Student: The target is a BadM/Rrf2 family transcriptional regulator from Pseudomonadota: MQLSRFTDYTLRVLFYVATNDKRLVTLSEIAKCYDISVEHLRKVVHALSKAGHLATFRGKNGGIKLAKHPSEINIGEVIAEAEGRQPLINCGQQMCRLTGFCTLQSVLGEAQTAFMRVLDQYTLADMLESTDMRESLINDQAL

The starting binder is an antibody Fv: VH: QVQLVQSGAEVKKPGASVKVSCKAFGYNFLYYPIHWVRQAPGQGLEWVGWINPGNGKTNYAQKFQGRVTMTRDTSISTAYMELSRLRSDDTAVYYCARRGETSSAFAIWGQGTMVTVSS VL: DIQMTQSPSSVSASVGDRVTIACRASESDSAFLNWYQQRPGKAPQLLIYAASELASGVPSRFSGSGSGTDFTLTINSLQPEDFATYYCQQSYDDSRTFGGGTKLEIK

A model of the two together, with the target as the first chain:
Amino acid sequence: MQLSRFTDYTLRVLFYVATNDKRLVTLSEIAKCYDISVEHLRKVVHALSKAGHLATFRGKNGGIKLAKHPSEINIGEVIAEAEGRQPLINCGQQMCRLTGFCTLQSVLGEAQTAFMRVLDQYTLADMLESTDMRESLINDQAL
Amino acid sequence: QVQLVQSGAEVKKPGASVKVSCKAFGYNFLYYPIHWVRQAPGQGLEWVGWINPGNGKTNYAQKFQGRVTMTRDTSISTAYMELSRLRSDDTAVYYCARRGETSSAFAIWGQGTMVTVSS
Amino acid sequence: DIQMTQSPSSVSASVGDRVTIACRASESDSAFLNWYQQRPGKAPQLLIYAASELASGVPSRFSGSGSGTDFTLTINSLQPEDFATYYCQQSYDDSRTFGGGTKLEIK
């Protein structure tokens, strides 16, 4: 089971922006850091801005920064927003042969709830406590 | 629909402790830290600290470090603030607050709990 | 800790007047500069976040501006319900510091 590419990029953008918190960062430098197309990152940044996690600034000296303190960005919330809030299995589109007693749908629902419950315990700030990760993402040359 | 409802007023003597509750309604309690802010009579707003309901992590203003304890009960979507070794200058209204969906600004406030510390 | 200096501490004005309230931060980030209104006996209410963004339901006569270390709240054409105390706040660092407040009184 894997998170979507969009969710992976969403998390990578948040980590990079939060690590480089002394300045505005550009789409180009994020794209270069992760070897990801600017087009894909533009969609990710748009979604994060709409959710209120990033602020964007246009113009020659523009860029991207956090719109919330990292301790107020819940990881479970970010992943739920990026993945959508769909069940792992959709019996509404298919006749379940065990209609009324669908054990598989119930068990997968419990697993999904447990997965999200773990993620709901962490914030972006908690993820940034890793010194090695911060050092790999810091880009002071634009200062 | 989204709201924070606090426990009632308290009267305490110096040296005692007080525990104020803040019950959350209408949203995912785990997504939003609960902040506590106090206001002494005729005075400004003073940030006390926050608790992350998901894991119980806290952050306290230095002034309150060692006297304040923040906890939560996720089964009833309730946060608590306990202040110990009360002094007369702890007399204040204590608010809980939550950020808005799109900013770190405090968009949702509880109604406040008056705590009076007197001999 | 970020220090927040708010001025004036009080101001008298009439209905229909234009009022400005200043806030200076020792360190600043406009994305995290917020303004609150507090009516007597009530909890504070968010007016403006990110220096200039109106909170939901806030009348357009309120506006915020500023950059660097200096920020202002402007109220155009005061209404009777605008007589209250106003606070700036930073939410960038963990201290969540508030300004000292500005009481807006009817003249």

Where do they meet?

Tutor: The site spans target helices, loops and strands. Binder residues are marked HC or LC for heavy or light chain, numbered sequentially along each; unmarked residues are the target's. The HC loops cover Ser71 to Glu77 and reach Asp120, Asp126 and Glu129, while the LC loops meet Lys65 to His69. Both chains contact Glu72. All structures and binding effects here are computed estimates that no experiment has tested.

Student: What happens with HC Gly54→Thr, HC Asn55→Ser and LC Arg96→Gln together?

Tutor: HC Gly54 grazes Asp120 and Gln121, and HC Asn55 hydrogen-bonds to Asp126 and the Gln121 backbone. LC Arg96 rests against His69 and forms a salt bridge with Glu72. The mutant scores far below the parent, meaning the best design so far. It has no reliable modelled pose. Losing the salt bridge may contribute, but the three edits cannot be separated.

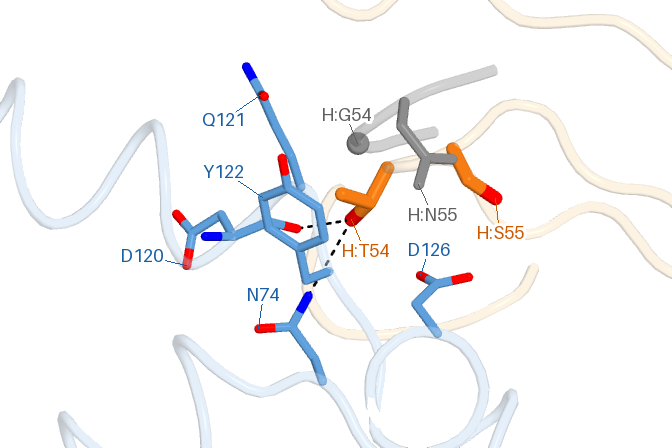
HC Gly54→Thr and HC Asn55→Ser near target Asp120, Gln121 and Asp126, with old side chains gray, new ones orange and target residues blue. Throughout, dashed lines are the polar contacts of just the one model drawn; some don't hold up in repeat predictions, and the text doesn't count them.

Student: And LC Ser30→Phe?

Tutor: The serine only brushes Lys65. Predicted binding is improved, and this mutant becomes the parent. The new ring lies against Phe57 on a target strand, so a larger, aromatic side chain may suit this edge of the site.

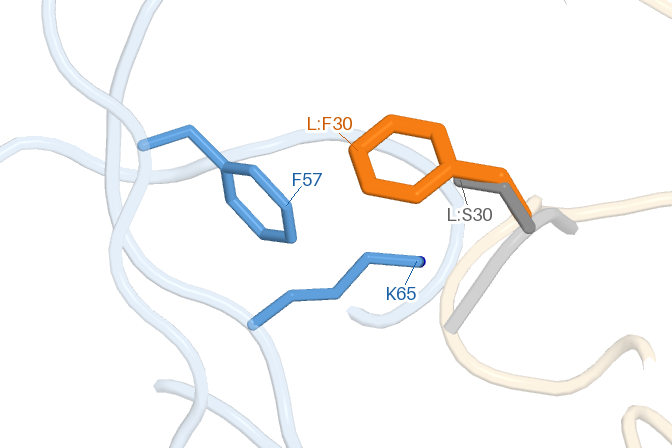
LC Ser30→Phe with target Phe57 and Lys65.

Student: What about phenylalanine elsewhere, as in LC Arg96→Phe?

Tutor: That arginine touches His69 and pairs with Glu72. Predicted affinity is far lower, and no dependable pose emerges. A neutral ring cannot balance the Glu72 carboxylate, which suggests that the positive charge matters. The earlier glutamine also removes that charge.

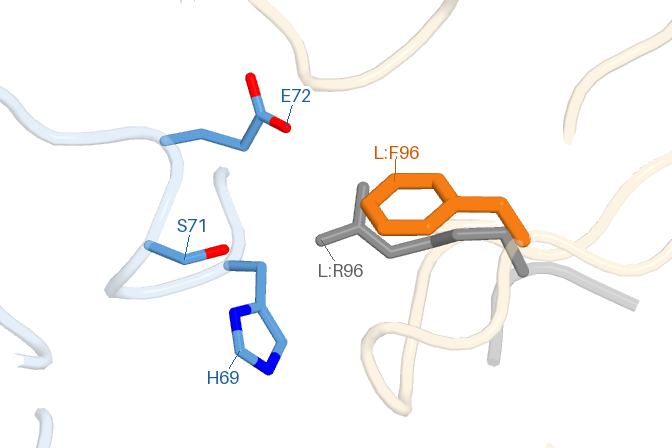
LC Arg96→Phe with target His69, Ser71 and Glu72.

Student: How does LC Phe30→Tyr fare?

Tutor: The phenylalanine sits against Phe57. Predicted binding is essentially unchanged, so the parent stays. Tyrosine holds no consistent target contact, and LC Asp94 loses its hydrogen bond to His69. These losses do not explain the tie, and they cast doubt on how much the Phe57 contact itself contributes.

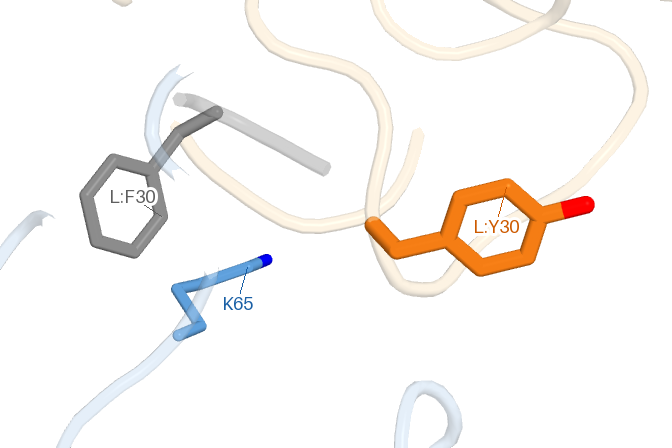
LC Phe30→Tyr near target Lys65, with the old binder overlaid on the new pose.

Student: What does HC Arg99→Tyr do?

Tutor: This CDR-H3 arginine forms a salt bridge with Glu77, hydrogen-bonds to the Glu72 backbone, and lies against Glu72 and the similarly charged Lys68. The edit is predicted to destabilize the complex. Tyrosine keeps only the packing against Glu72. Other contacts shift both ways: HC Asn28 gains a hydrogen bond to Asp120, for example, while HC Thr102 leaves Gly52. Arginine's polar interactions probably outweigh any repulsion from Lys68.

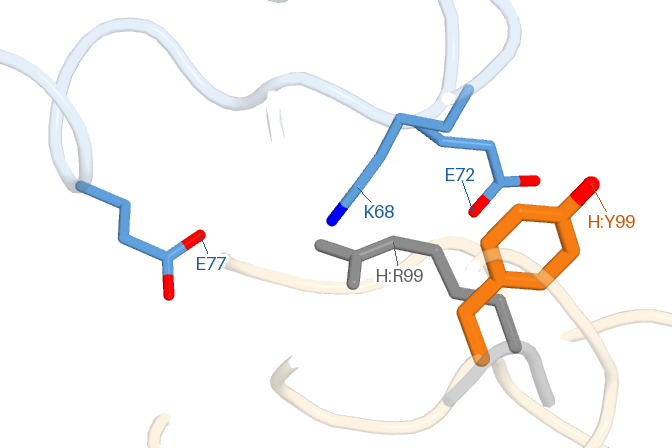
HC Arg99→Tyr with target Lys68, Glu72 and Glu77.

Student: Suppose HC Ser103→Asp, LC Asp29→Gln and LC Asp93→Leu come together?

Tutor: HC Ser103 skims Ala67 and Lys68, LC Asp29 forms a salt bridge with Lys65, and LC Asp93 just reaches His69. This mutant is predicted to bind far worse. LC Gln29 loses hold of Lys65, while HC Asp103 and LC Leu93 make only glancing contacts. A few contacts appear elsewhere, but HC His35 loses its hydrogen bond to Glu72, and HC Asn55 parts from Gln121. The lost polar pairings are plausible causes, though no single edit can be blamed.

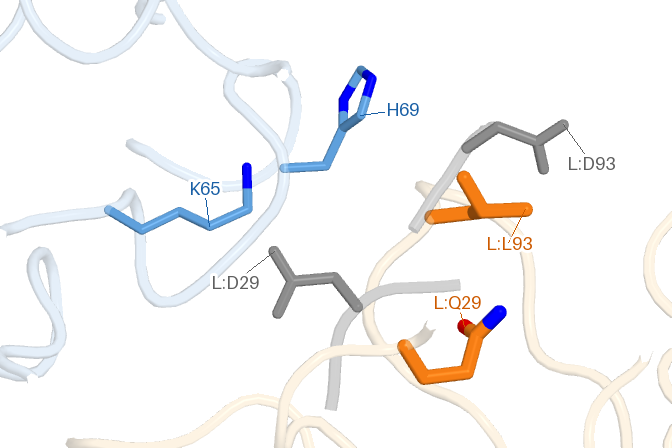
LC Asp29→Gln and LC Asp93→Leu with target Lys65 and His69.

Student: And HC Ser103→Lys alone?

Tutor: Again, the serine lightly touches Ala67 and Lys68. Predicted binding is greatly reduced, with no trustworthy pose to inspect. A long cation might crowd the loop or repel Lys68. Since the aspartate-containing mutant also scores far below the parent, this position may prefer something small and neutral.

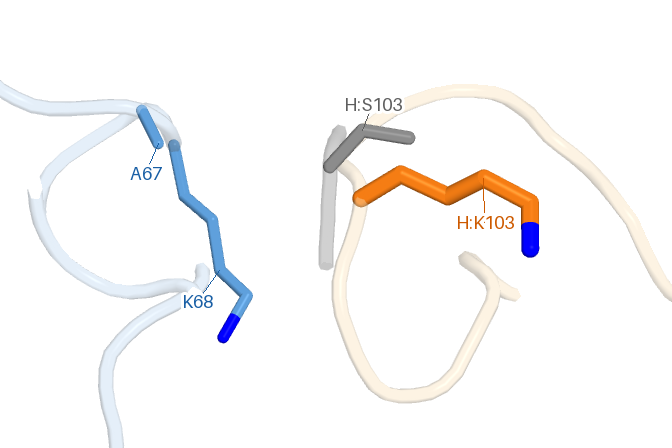
HC Ser103→Lys with target Ala67 and Lys68.

Student: What about HC Tyr31→Trp?

Tutor: In CDR-H1, the tyrosine lies across Asn74, Gly76 and Glu77. The edit is predicted to stabilize the complex and is carried forward. Tryptophan keeps those contacts, extends to Ala80, Arg85 and Asp120, and hydrogen-bonds to Asp120. Its indole offers a broader face and an NH donor, which probably outweigh losses elsewhere, including the contacts of HC Asn55 with Gln121.

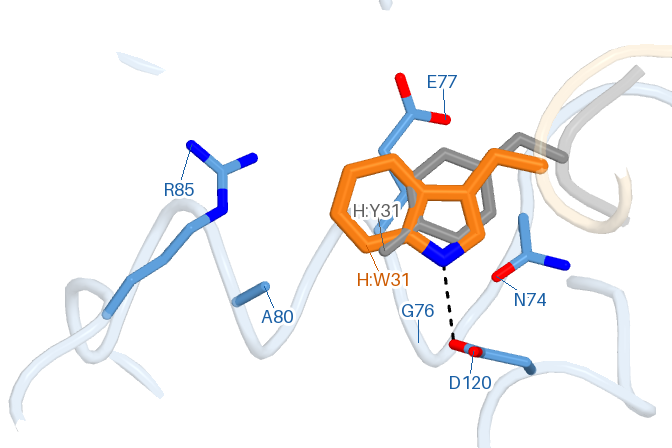
HC Tyr31→Trp with target Asn74, Gly76, Glu77, Ala80, Arg85 and Asp120.

Student: How does HC Glu101→Thr compare?

Tutor: The glutamate grazes Ala51 and Glu77. The mutant scores about level with the parent and is not kept. Threonine brushes the same residues and Lys68, so neither side chain seems to contribute much.

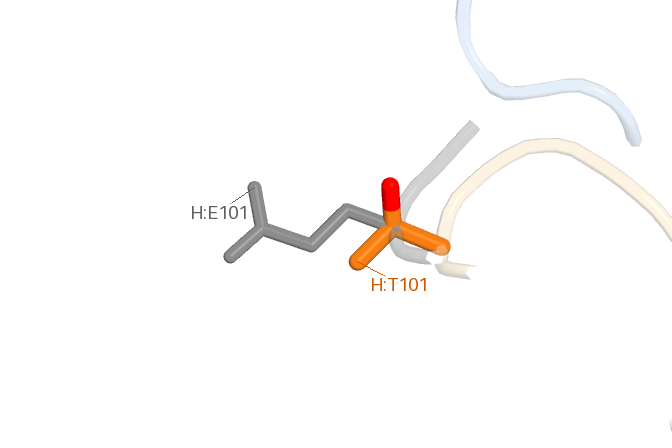
HC Glu101→Thr, with no target residue close enough to draw.

Student: And LC Tyr92→Asn?

Tutor: This CDR-L3 tyrosine has only marginal contact with His69. Predicted affinity is about the same, and the parent stays. Asparagine finds no lasting partner on the target, suggesting that the ring adds little to the interface.

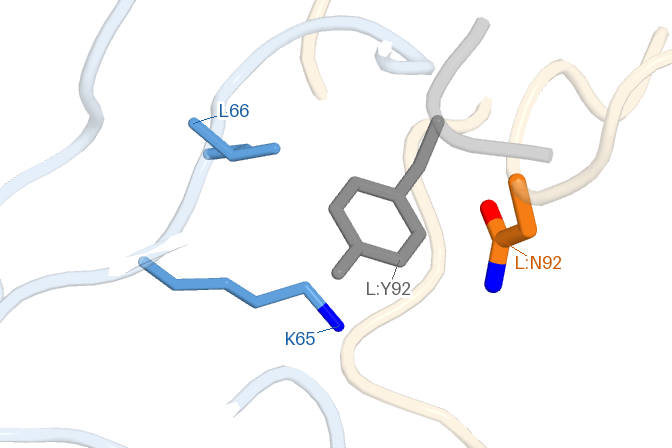
LC Tyr92→Asn with target Lys65 and Leu66.

Student: What follows from HC Tyr32→Phe?

Tutor: The tyrosine just reaches Glu77. Predicted binding is effectively unchanged, so the edit is left behind. Phenylalanine makes the same faint contact, and the hydroxyl appears dispensable.

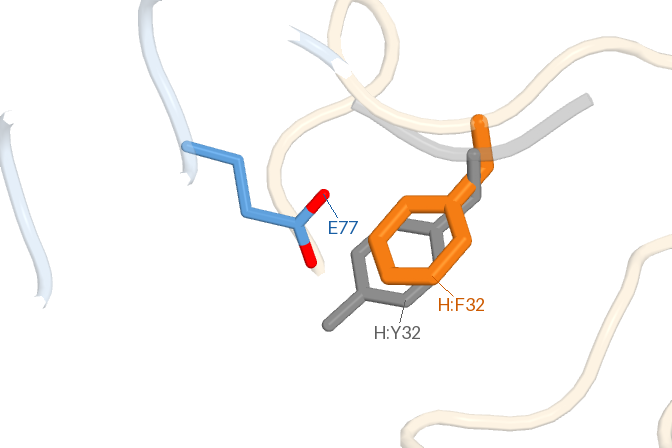
HC Tyr32→Phe with target Glu77.

Student: What about combining LC Phe30→Ser, LC Ala31→Val and LC Asp94→Ser?

Tutor: In this parent, LC Phe30 rests on Phe57 and Lys65, LC Ala31 has no stable contact, and LC Asp94 touches His69 close to the negative Glu72. The mutant scores above the parent and replaces it. The restored LC Ser30 gives up the ring's contacts, but LC Val31 settles against Ala55 and Ala67, and LC Ser94 still touches His69. New hydrophobic packing and relief of charge repulsion may both help; their shares are unknown.

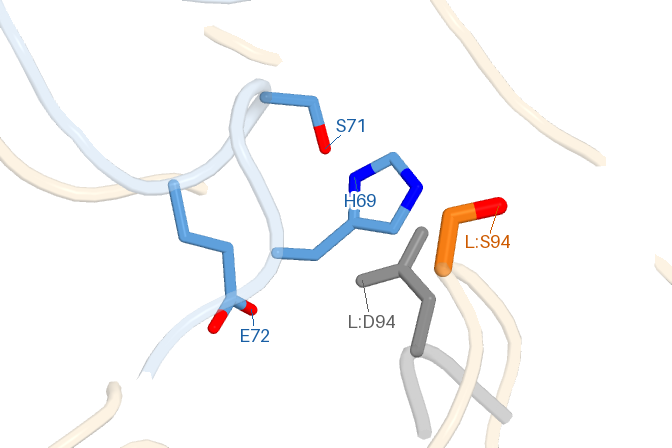
LC Asp94→Ser with target His69, Ser71 and Glu72.

Student: How does HC Glu101→Thr behave in this parent?

Tutor: Here the glutamate skims Ala51, Lys68 and Glu77. Once more, predicted affinity hardly moves, and the parent is retained. Threonine makes the same light contacts, consistent with a peripheral side chain.

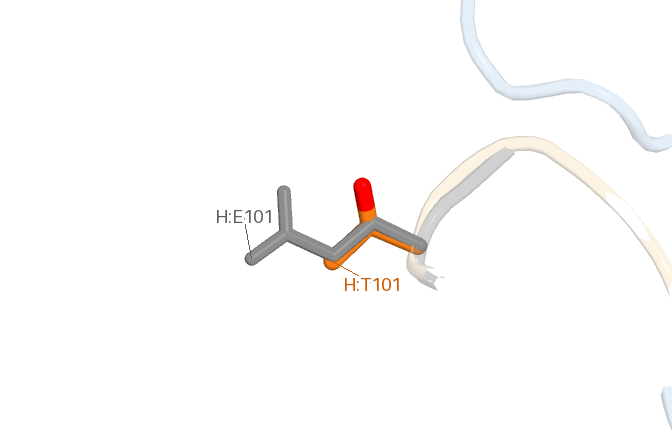
HC Glu101→Thr, with no target residue within drawing range.

Student: And HC Lys57→Gln, HC Ser104→Asp and LC Arg96→Ser together?

Tutor: HC Lys57 forms salt bridges with Asp126 and Glu129, HC Ser104 now only brushes Ala67 and Glu72, and LC Arg96 pairs with Glu72. The mutant is predicted to bind far worse, and its placement is too uncertain to assign contacts. Removing two cations and adding an anion probably mismatches this acidic surface, although the individual effects are unresolved.

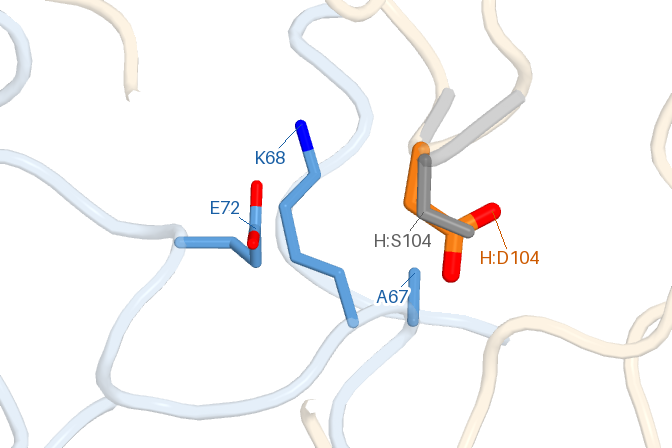
HC Ser104→Asp with target Ala67, Lys68 and Glu72.

Student: Which design comes out best overall?

Tutor: The one that differs from the start by HC Tyr31→Trp, LC Ala31→Val and LC Asp94→Ser. It scores far above the starting design, and its interface is modelled with confidence: VH: QVQLVQSGAEVKKPGASVKVSCKAFGYNFLWYPIHWVRQAPGQGLEWVGWINPGNGKTNYAQKFQGRVTMTRDTSISTAYMELSRLRSDDTAVYYCARRGETSSAFAIWGQGTMVTVSS VL: DIQMTQSPSSVSASVGDRVTIACRASESDSVFLNWYQQRPGKAPQLLIYAASELASGVPSRFSGSGSGTDFTLTINSLQPEDFATYYCQQSYDSSRTFGGGTKLEIK

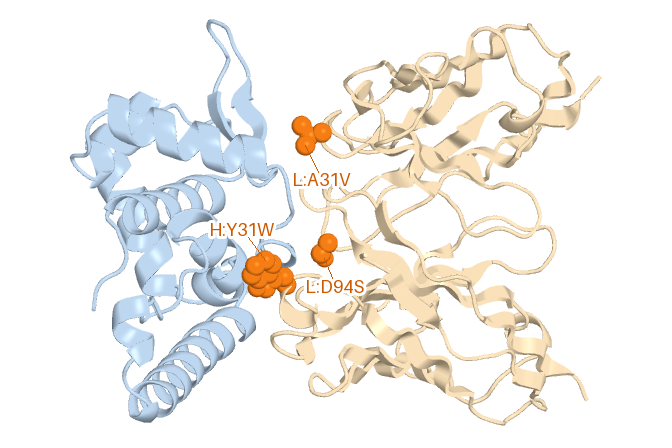
The whole final complex, with the target pale blue, the binder pale orange and side chains that differ from the start as orange spheres.

Student: What does this target want from a binder?

Tutor: The predictions favor positive side chains facing its acidic residues: LC Arg96 at Glu72 and HC Arg99 at Glu77, each supported by a single-edit mutant. The best design also pairs HC Lys57 with Asp126 and Glu129, and LC Asp29 with Lys65, though those positions change only in combinations.

Around these charges, the predictions favor a broad aromatic with a hydrogen-bond donor, HC Trp31, spanning Asn74 to Ala80 and reaching Asp120. They also favor the combination of a compact hydrophobic LC Val31 against Ala55 and Ala67 with a neutral LC Ser94 near Glu72, and in that setting LC position 30 can do without a ring. HC Tyr32, HC Glu101 and LC Tyr92 tolerate the replacements tried, with no predicted gain. The changes to avoid, on these predictions, are removing the arginine salt bridges and putting a bulky or charged residue in place of HC Ser103.